The target is an ACB domain-containing protein from Thalassiosirophycidae, possibly a single domain of it.

Target sequence: MTVTAEQFEAVAKLVGDKDTPTARESTRGEKLRLYGLYKRATVPSTDMPARPGVFKIEARSKWDAWKAEDGLSVEEARQAYVDLAKELVGKPVEDALAS

Starting nanobody, numbered sequentially along the chain: QVQLVESGGGLVQAGGSLRLSCAASGSISSWILMGWYRQAPGKQRELVAAIFGSGKILYADSVKGRFTISRDNAKNTVYLQMNSLKPGDTAVYYCNLLLVSRIDFDAYWGQGTQVTVSS

Backbone model:
């Protein structure tokens, strides 16, 4: 029924491996969402640092992508991540979920 | 892979102008920002100016009103127009590109171009 932590981590490894063949190319927005969903699913919100200062532009951009998913539970973030990964990657993700 | 090539640096008298260019090659459809940093000898690299994918622009306080950043989307190139140059602007200027990848953000840097402002 729900995606387990183990299934989520297996899917995330496939997504992060540049050698994993994909069914299609992801948009910038989809890449940002994957990053944010991963952070939401793996880092407790109590550990989220304060927003980096305006001149720390790389760190601030990462923080904003993470913060955008703050409304999801960990379980919802795992599911959303896997759903998007299935669409982008296809069979490798489907195979990882079936095992 | 992404490559960044800076050009336009050189030696200029105080009060003069220079225009830096940074051309990005490779797949860059996932831009978060492009910008310029500079590093003077013995100092840390500091942000000078950035253009975000949204079109928002940010300048360091030390260059506001003197420097203008712009982007040519068709050529994947950013420019830094530097006017009213001061000796304190002497530094190596680095182009920076921040992309988002599948699970992280990737920063790319050019080799740098020297700007020297003589008094």
């Amino acid at each position: 029924m729900t995606v387990t932590a183990e299934q989520f981590e297996a899917v995330a490894k496939l997504v992060g491996d540049k050698d994993t063949p994909t069914a299609r190319e992801s948009t910038r927005g989809e890449k940002l969402r994957l990053y944010g969903l991963y952070k939401r699913a793996t880092v407790p919100s109590t550990d989220m640092p304060a927003r980096p200062g305006v001149f720390k532009i790389e760190a601030r951009s990462k923080w904003d992508a993470w913060k955008a998913e703050d409304g999801l539970s960990v379980e919802e973030a795992r599911q959303a991540y896997v759903d998007l990964a299935k669409e982008l990657v296809g069979k490798p993700v489907e195979d990882a979920l079936a095992s | 892979q992404v490559q960044l090539v800076e050009s336009g640096g050189g030696l200029v008298q105080a009060g003069g102008s220079l225009r830096l260019s940074c051309a990005a090659s490779g797949s860059i459809s996932s831009w978060i920002l492009m910008g310029w940093y500079r590093q003077a000898p013995g100092k840390q690299r500091e942000l000078v100016a950035a253009i975000f994918g949204s079109g928002k622009i940010l300048y360091a306080d030390s260059v506001k009103g003197r420097f203008t950043i712009s982007r040519d989307n068709a050529k994947n190139t950013v420019y830094l127009q530097m006017n009213s140059l001061k000796p304190g602007d002497t530094a190596v200027y680095y182009c920076n590109l921040l992309l988002v990848s599948r699970i992280d953000f990737d920063a790319y840097w050019g080799q740098g171009t020297q700007v020297t402002v003589s008094s």

All structures and outcomes here are computed predictions, not experimental measurements.

Problem: What does D104Y do in the binder's CDR3?

Solution: It brings a large predicted loss. D104 only grazes target Y35 and K62, yet with tyrosine the nanobody cannot be placed reliably. The small acid may suit the nearby lysine or support the loop's shape. The starting design remains the baseline.

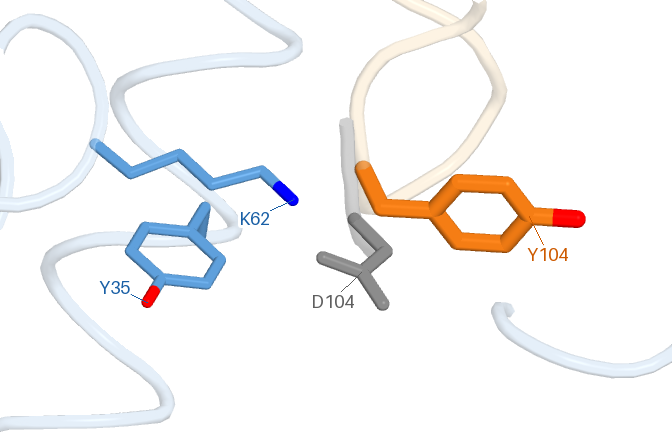
D104Y is shown with target Y35 and K62, with the old side chain gray, the new one orange and target residues blue. These views use one predicted model apiece and draw its polar contacts as dashes; the description keeps to bonds found in a majority of the models.

Problem: How does A107N, also in CDR3, compare?

Solution: It ranks about the same and is not kept. Alanine brushes target E58, whereas asparagine hydrogen-bonds to it. Meanwhile, binder R102 loses its hydrogen bond to the target T20 backbone, which may offset the new bond.

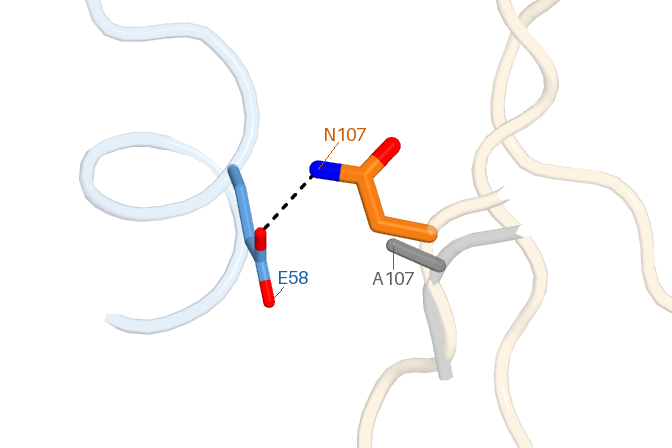
A107N is shown with target E58.

Problem: What if CDR3 carries D104K?

Solution: The calculation strongly disfavors it, and no dependable binding arrangement emerges. Lysine could repel target K62, but since neutral tyrosine also fares badly, losing the aspartate may be the shared cause.

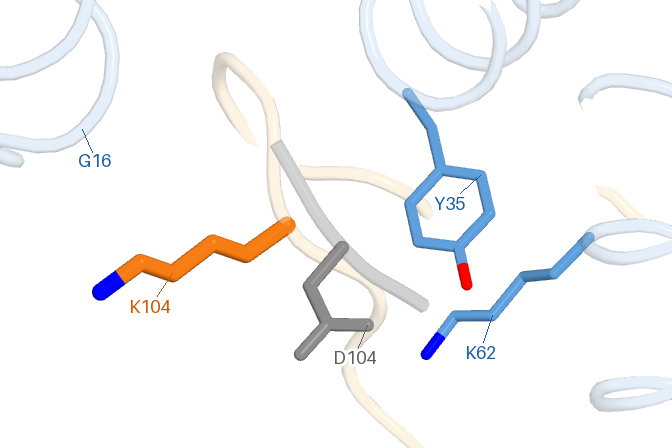
D104K is shown with target G16, Y35 and K62.

Problem: How does S30T/L58F, in CDR1 and CDR2, fare?

Solution: It ranks far worse, with the docking left uncertain. In the baseline, S30 rests against target K31 and hydrogen-bonds to it, while binder L58 lies on target V54 and F55. Both replacements add bulk and might crowd these sites, but their effects cannot be separated.

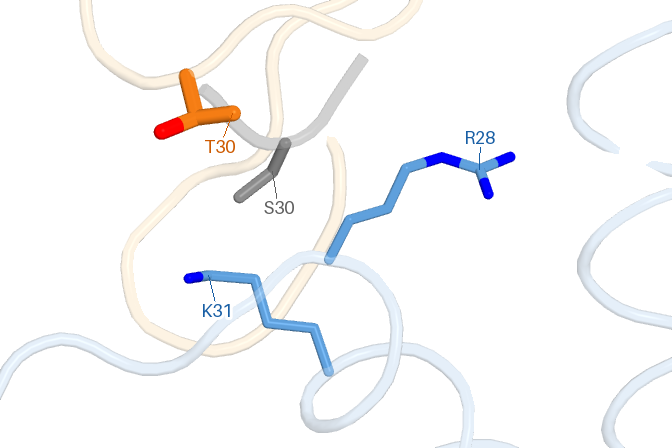
S30T is shown with target R28 and K31.

Problem: What follows from F105W in CDR3?

Solution: The modelled interaction gets much weaker. F105 nestles among the target's helical residues L32, Y35, S61 and K62, while the tryptophan variant has no trustworthy placement. The site probably fits a phenyl ring too closely to accept the larger indole.

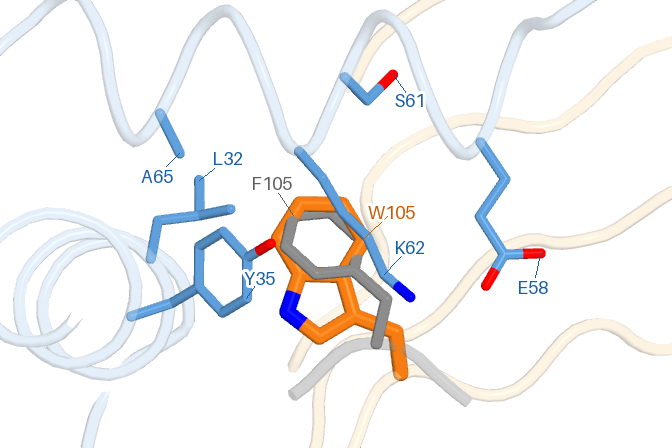
F105W is shown with target L32, Y35, E58, S61, K62 and A65.

Problem: What is the effect of W31I in CDR1?

Solution: It gives a predicted gain and becomes the baseline. Either residue hydrogen-bonds to target R28 through its own backbone, so that link needs no aromatic ring. Binder R102 loses its bond to the target T20 backbone. These contacts do not explain the improvement.

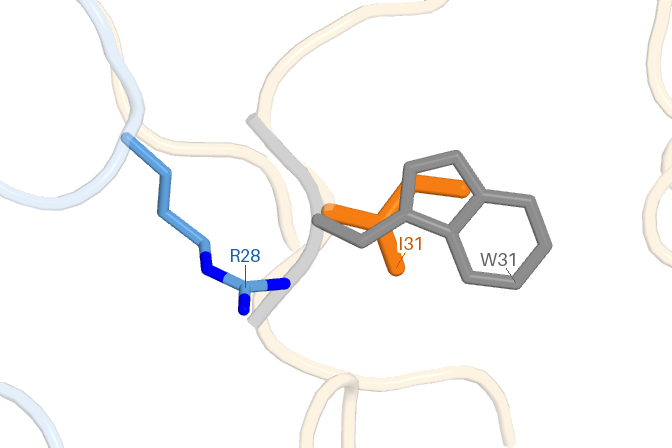
W31I is shown with target R28.

Problem: How does the new baseline respond to S30Y in CDR1?

Solution: The mutation is expected to hurt badly. S30 sits against target R28 and K31, hydrogen-bonding to the latter, and with tyrosine the complex becomes uncertain. Together with the threonine variant, this suggests little room beyond serine.

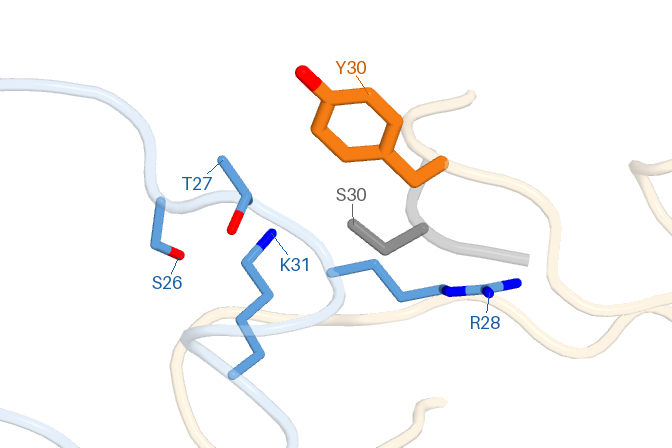
S30Y is shown with target S26, T27, R28 and K31.

Problem: Where does F52Y/D104S, in CDR2 and CDR3, rank?

Solution: It falls far below the baseline, without a convincing docked structure. F52Y adds a hydroxyl to a ring that contacts the hydrophobic target I57, and D104S removes the acid near target K62. Earlier results cast suspicion on D104S, but either could be responsible.

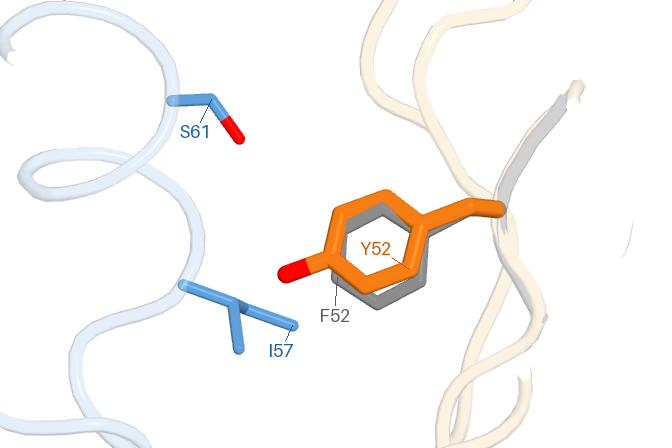
F52Y, laid onto the earlier design's pose, is shown with target I57 and S61.

Problem: What happens with L33E in CDR1?

Solution: A large loss is predicted, and the binding mode is unresolved. L33 makes a nonpolar contact with target I57. Glutamate would probably pay to shed water there, and might also be repelled by target E58.

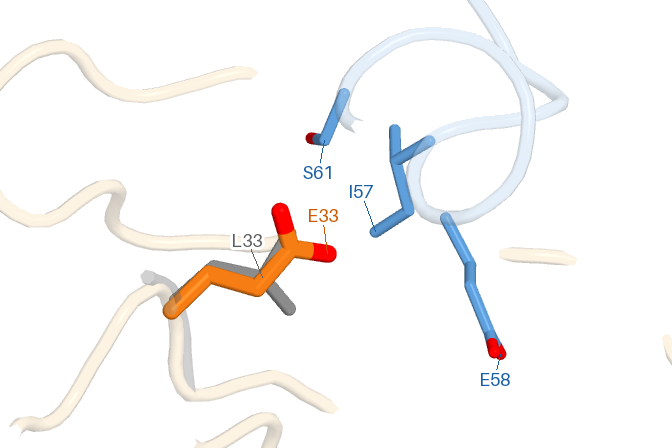
L33E, laid onto the earlier design's pose, is shown with target I57, E58 and S61.

Problem: What does R102L do in CDR3?

Solution: The ranking hardly moves, and the baseline stays. Arginine leans on target V15 and hydrogen-bonds to the V15 and D17 backbones, whereas leucine merely skims target V15, S26, K31, L34 and L88. Elsewhere, binder D104 gains a salt bridge to target K62, and framework Y37 loses contact with target I57. The arginine's bonds appear dispensable.

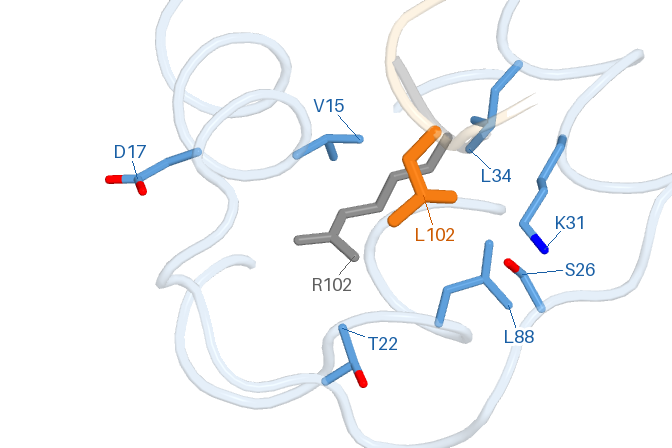
R102L is shown with target V15, D17, T22, S26, K31, L34 and L88.

Problem: How does S101T/D106E in CDR3 compare?

Solution: The calculation favors it, and both mutations join the baseline. Binder residue 101 still only brushes target K31, and 106 has no lasting target contact before or after. The D104 bridge to target K62 appears and Y37 leaves target I57, but both shifts accompany R102L without benefit. The source of the gain is unclear.

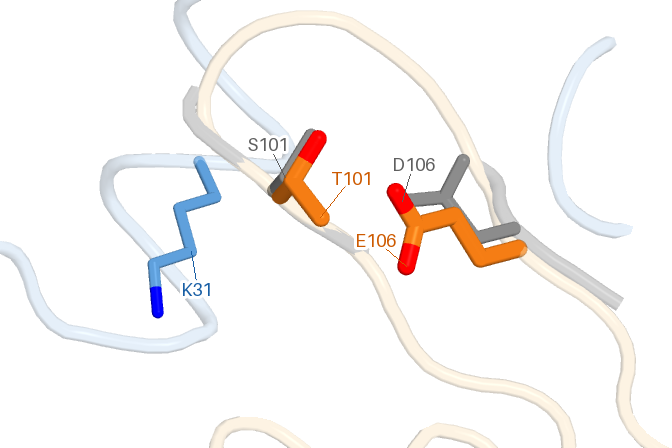
S101T/D106E is shown with target K31.

Problem: What comes of S30M/I103V, in CDR1 and CDR3?

Solution: The variant ranks much worse and cannot be docked with confidence. Methionine lacks the serine hydroxyl and adds bulk near target R28 and K31, while valine shortens a side chain resting on target G16. Crowding at binder position 30 would fit the earlier variants, though I103V may contribute.

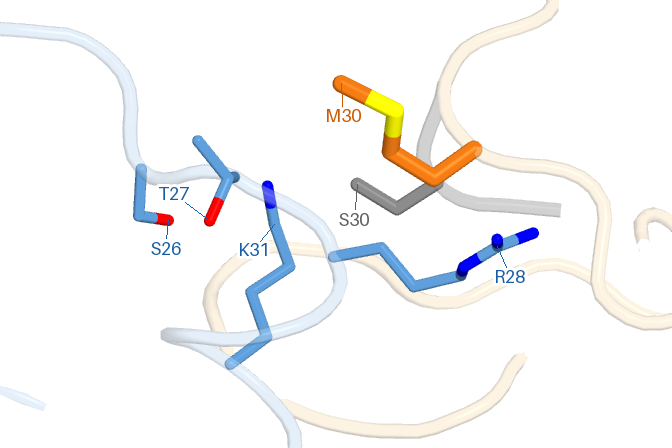
S30M is shown with target S26, T27, R28 and K31.

Problem: How does I32T/F52L, in CDR1 and CDR2, fare?

Solution: The modelled interaction weakens sharply. Binder I32 fits against target R28 and L32, but threonine only grazes target S61. L52 keeps the contact with target I57, while binder L58 trades target F55 for I57. Lost nonpolar packing at position 32 is a plausible cause, although neither mutation is tested alone.

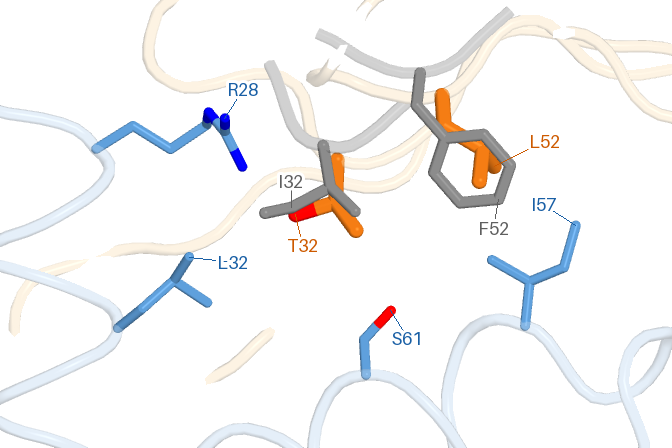
I32T/F52L is shown with target R28, L32, I57 and S61.

Problem: What is the effect of G53Y in CDR2?

Solution: It is expected to help and is carried forward. Glycine scarcely reaches target R28, whereas tyrosine lies against it, and aromatic rings generally pair well with arginine. That added contact may explain the gain, which comes despite the loss of binder D104's salt bridge to target K62.

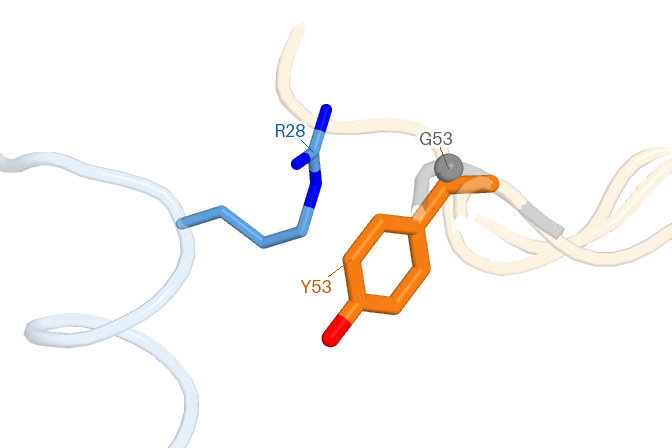
G53Y is shown with target R28.

Problem: What does S29P do in CDR1?

Solution: The prediction is essentially unchanged, so the baseline stands. Both residues make only glancing contact with target K31, and the loop seems to tolerate proline's rigid backbone here.

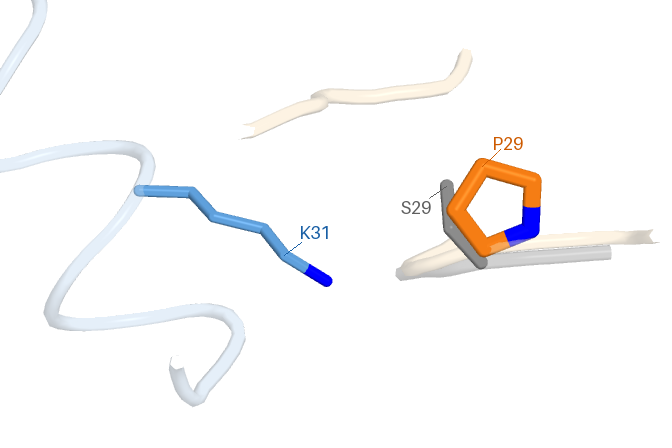
S29P is shown with target K31.

Problem: Where does L98Y/V100Q in CDR3 rank?

Solution: It ranks far worse, with no reliable placement. L98 lies against target E58, and V100 against target K31 and L32. Larger, more polar side chains may disrupt this fit, but the blame cannot be divided between them.

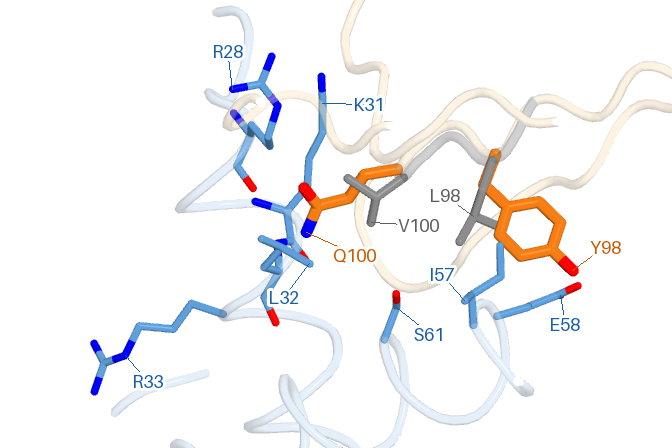
L98Y/V100Q, laid onto the earlier design's pose, is shown with target R28, K31, L32, R33, I57, E58 and S61.

Problem: What follows from Y53Q/L58W in CDR2?

Solution: It is heavily disfavored by the calculation. Q53 still contacts target R28, and W58 still covers target V54 and F55. Binder I31 loses its backbone hydrogen bond to target R28, while the D104 bridge to target K62 returns. Losing the ring at 53 or adding bulk at 58 could be responsible, so retaining contacts does not guarantee an equally good fit.

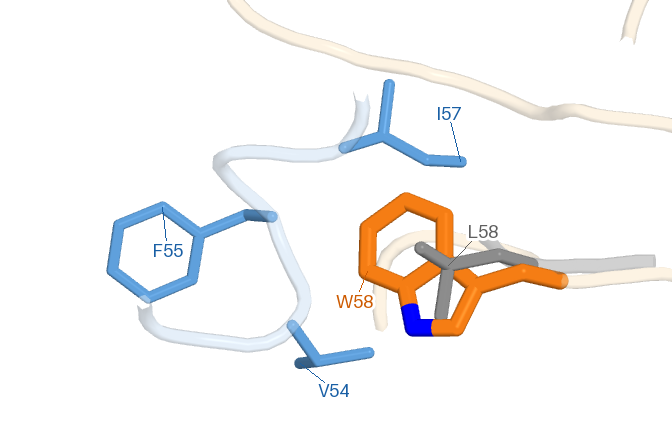
L58W is shown with target V54, F55 and I57.

The best design carries W31I/G53Y/S101T/D106E. It ranks far better than the start, and its interface is predicted with confidence.

Final sequence: QVQLVESGGGLVQAGGSLRLSCAASGSISSIILMGWYRQAPGKQRELVAAIFYSGKILYADSVKGRFTISRDNAKNTVYLQMNSLKPGDTAVYYCNLLLVTRIDFEAYWGQGTQVTVSS

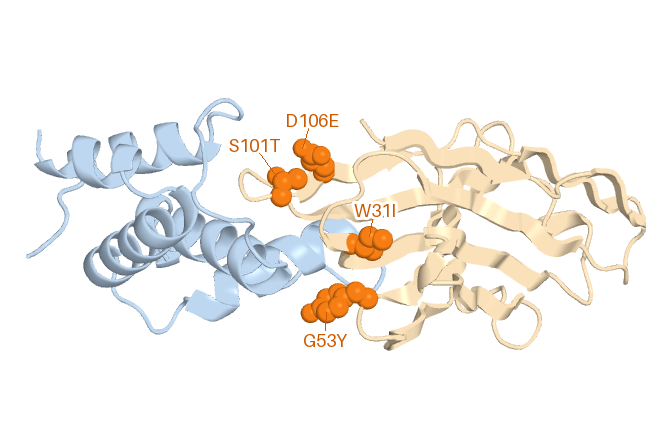
The final complex is shown with the target pale blue, the binder pale orange and the side chains that differ from the start as orange spheres.

Against this target, the predictions favor nonpolar packing with closely matched side chains. Binder L33, Y37, L47 and F52 gather around target I57, and binder L58 covers target V54 and F55. Along the target's helices, binder I32, L98, V100 and F105 supply further packing, with phenylalanine preferred to tryptophan at 105. Near target R28 and K31, the favored binder residues are a small, hydrogen-bonding serine at 30, isoleucine at 31 and tyrosine at 53. Aspartate is worth keeping at 104 despite its light contact, whereas 29, 102 and 107 each tolerate the substitution tried.

The calculations argue against bulk at binder position 30, an acid at 33 and replacing D104. From paired mutations only, they also caution against aromatics at 58 and more polar residues at 32, 98 and 100. An added hydrogen bond or salt bridge does not by itself signal a predicted gain.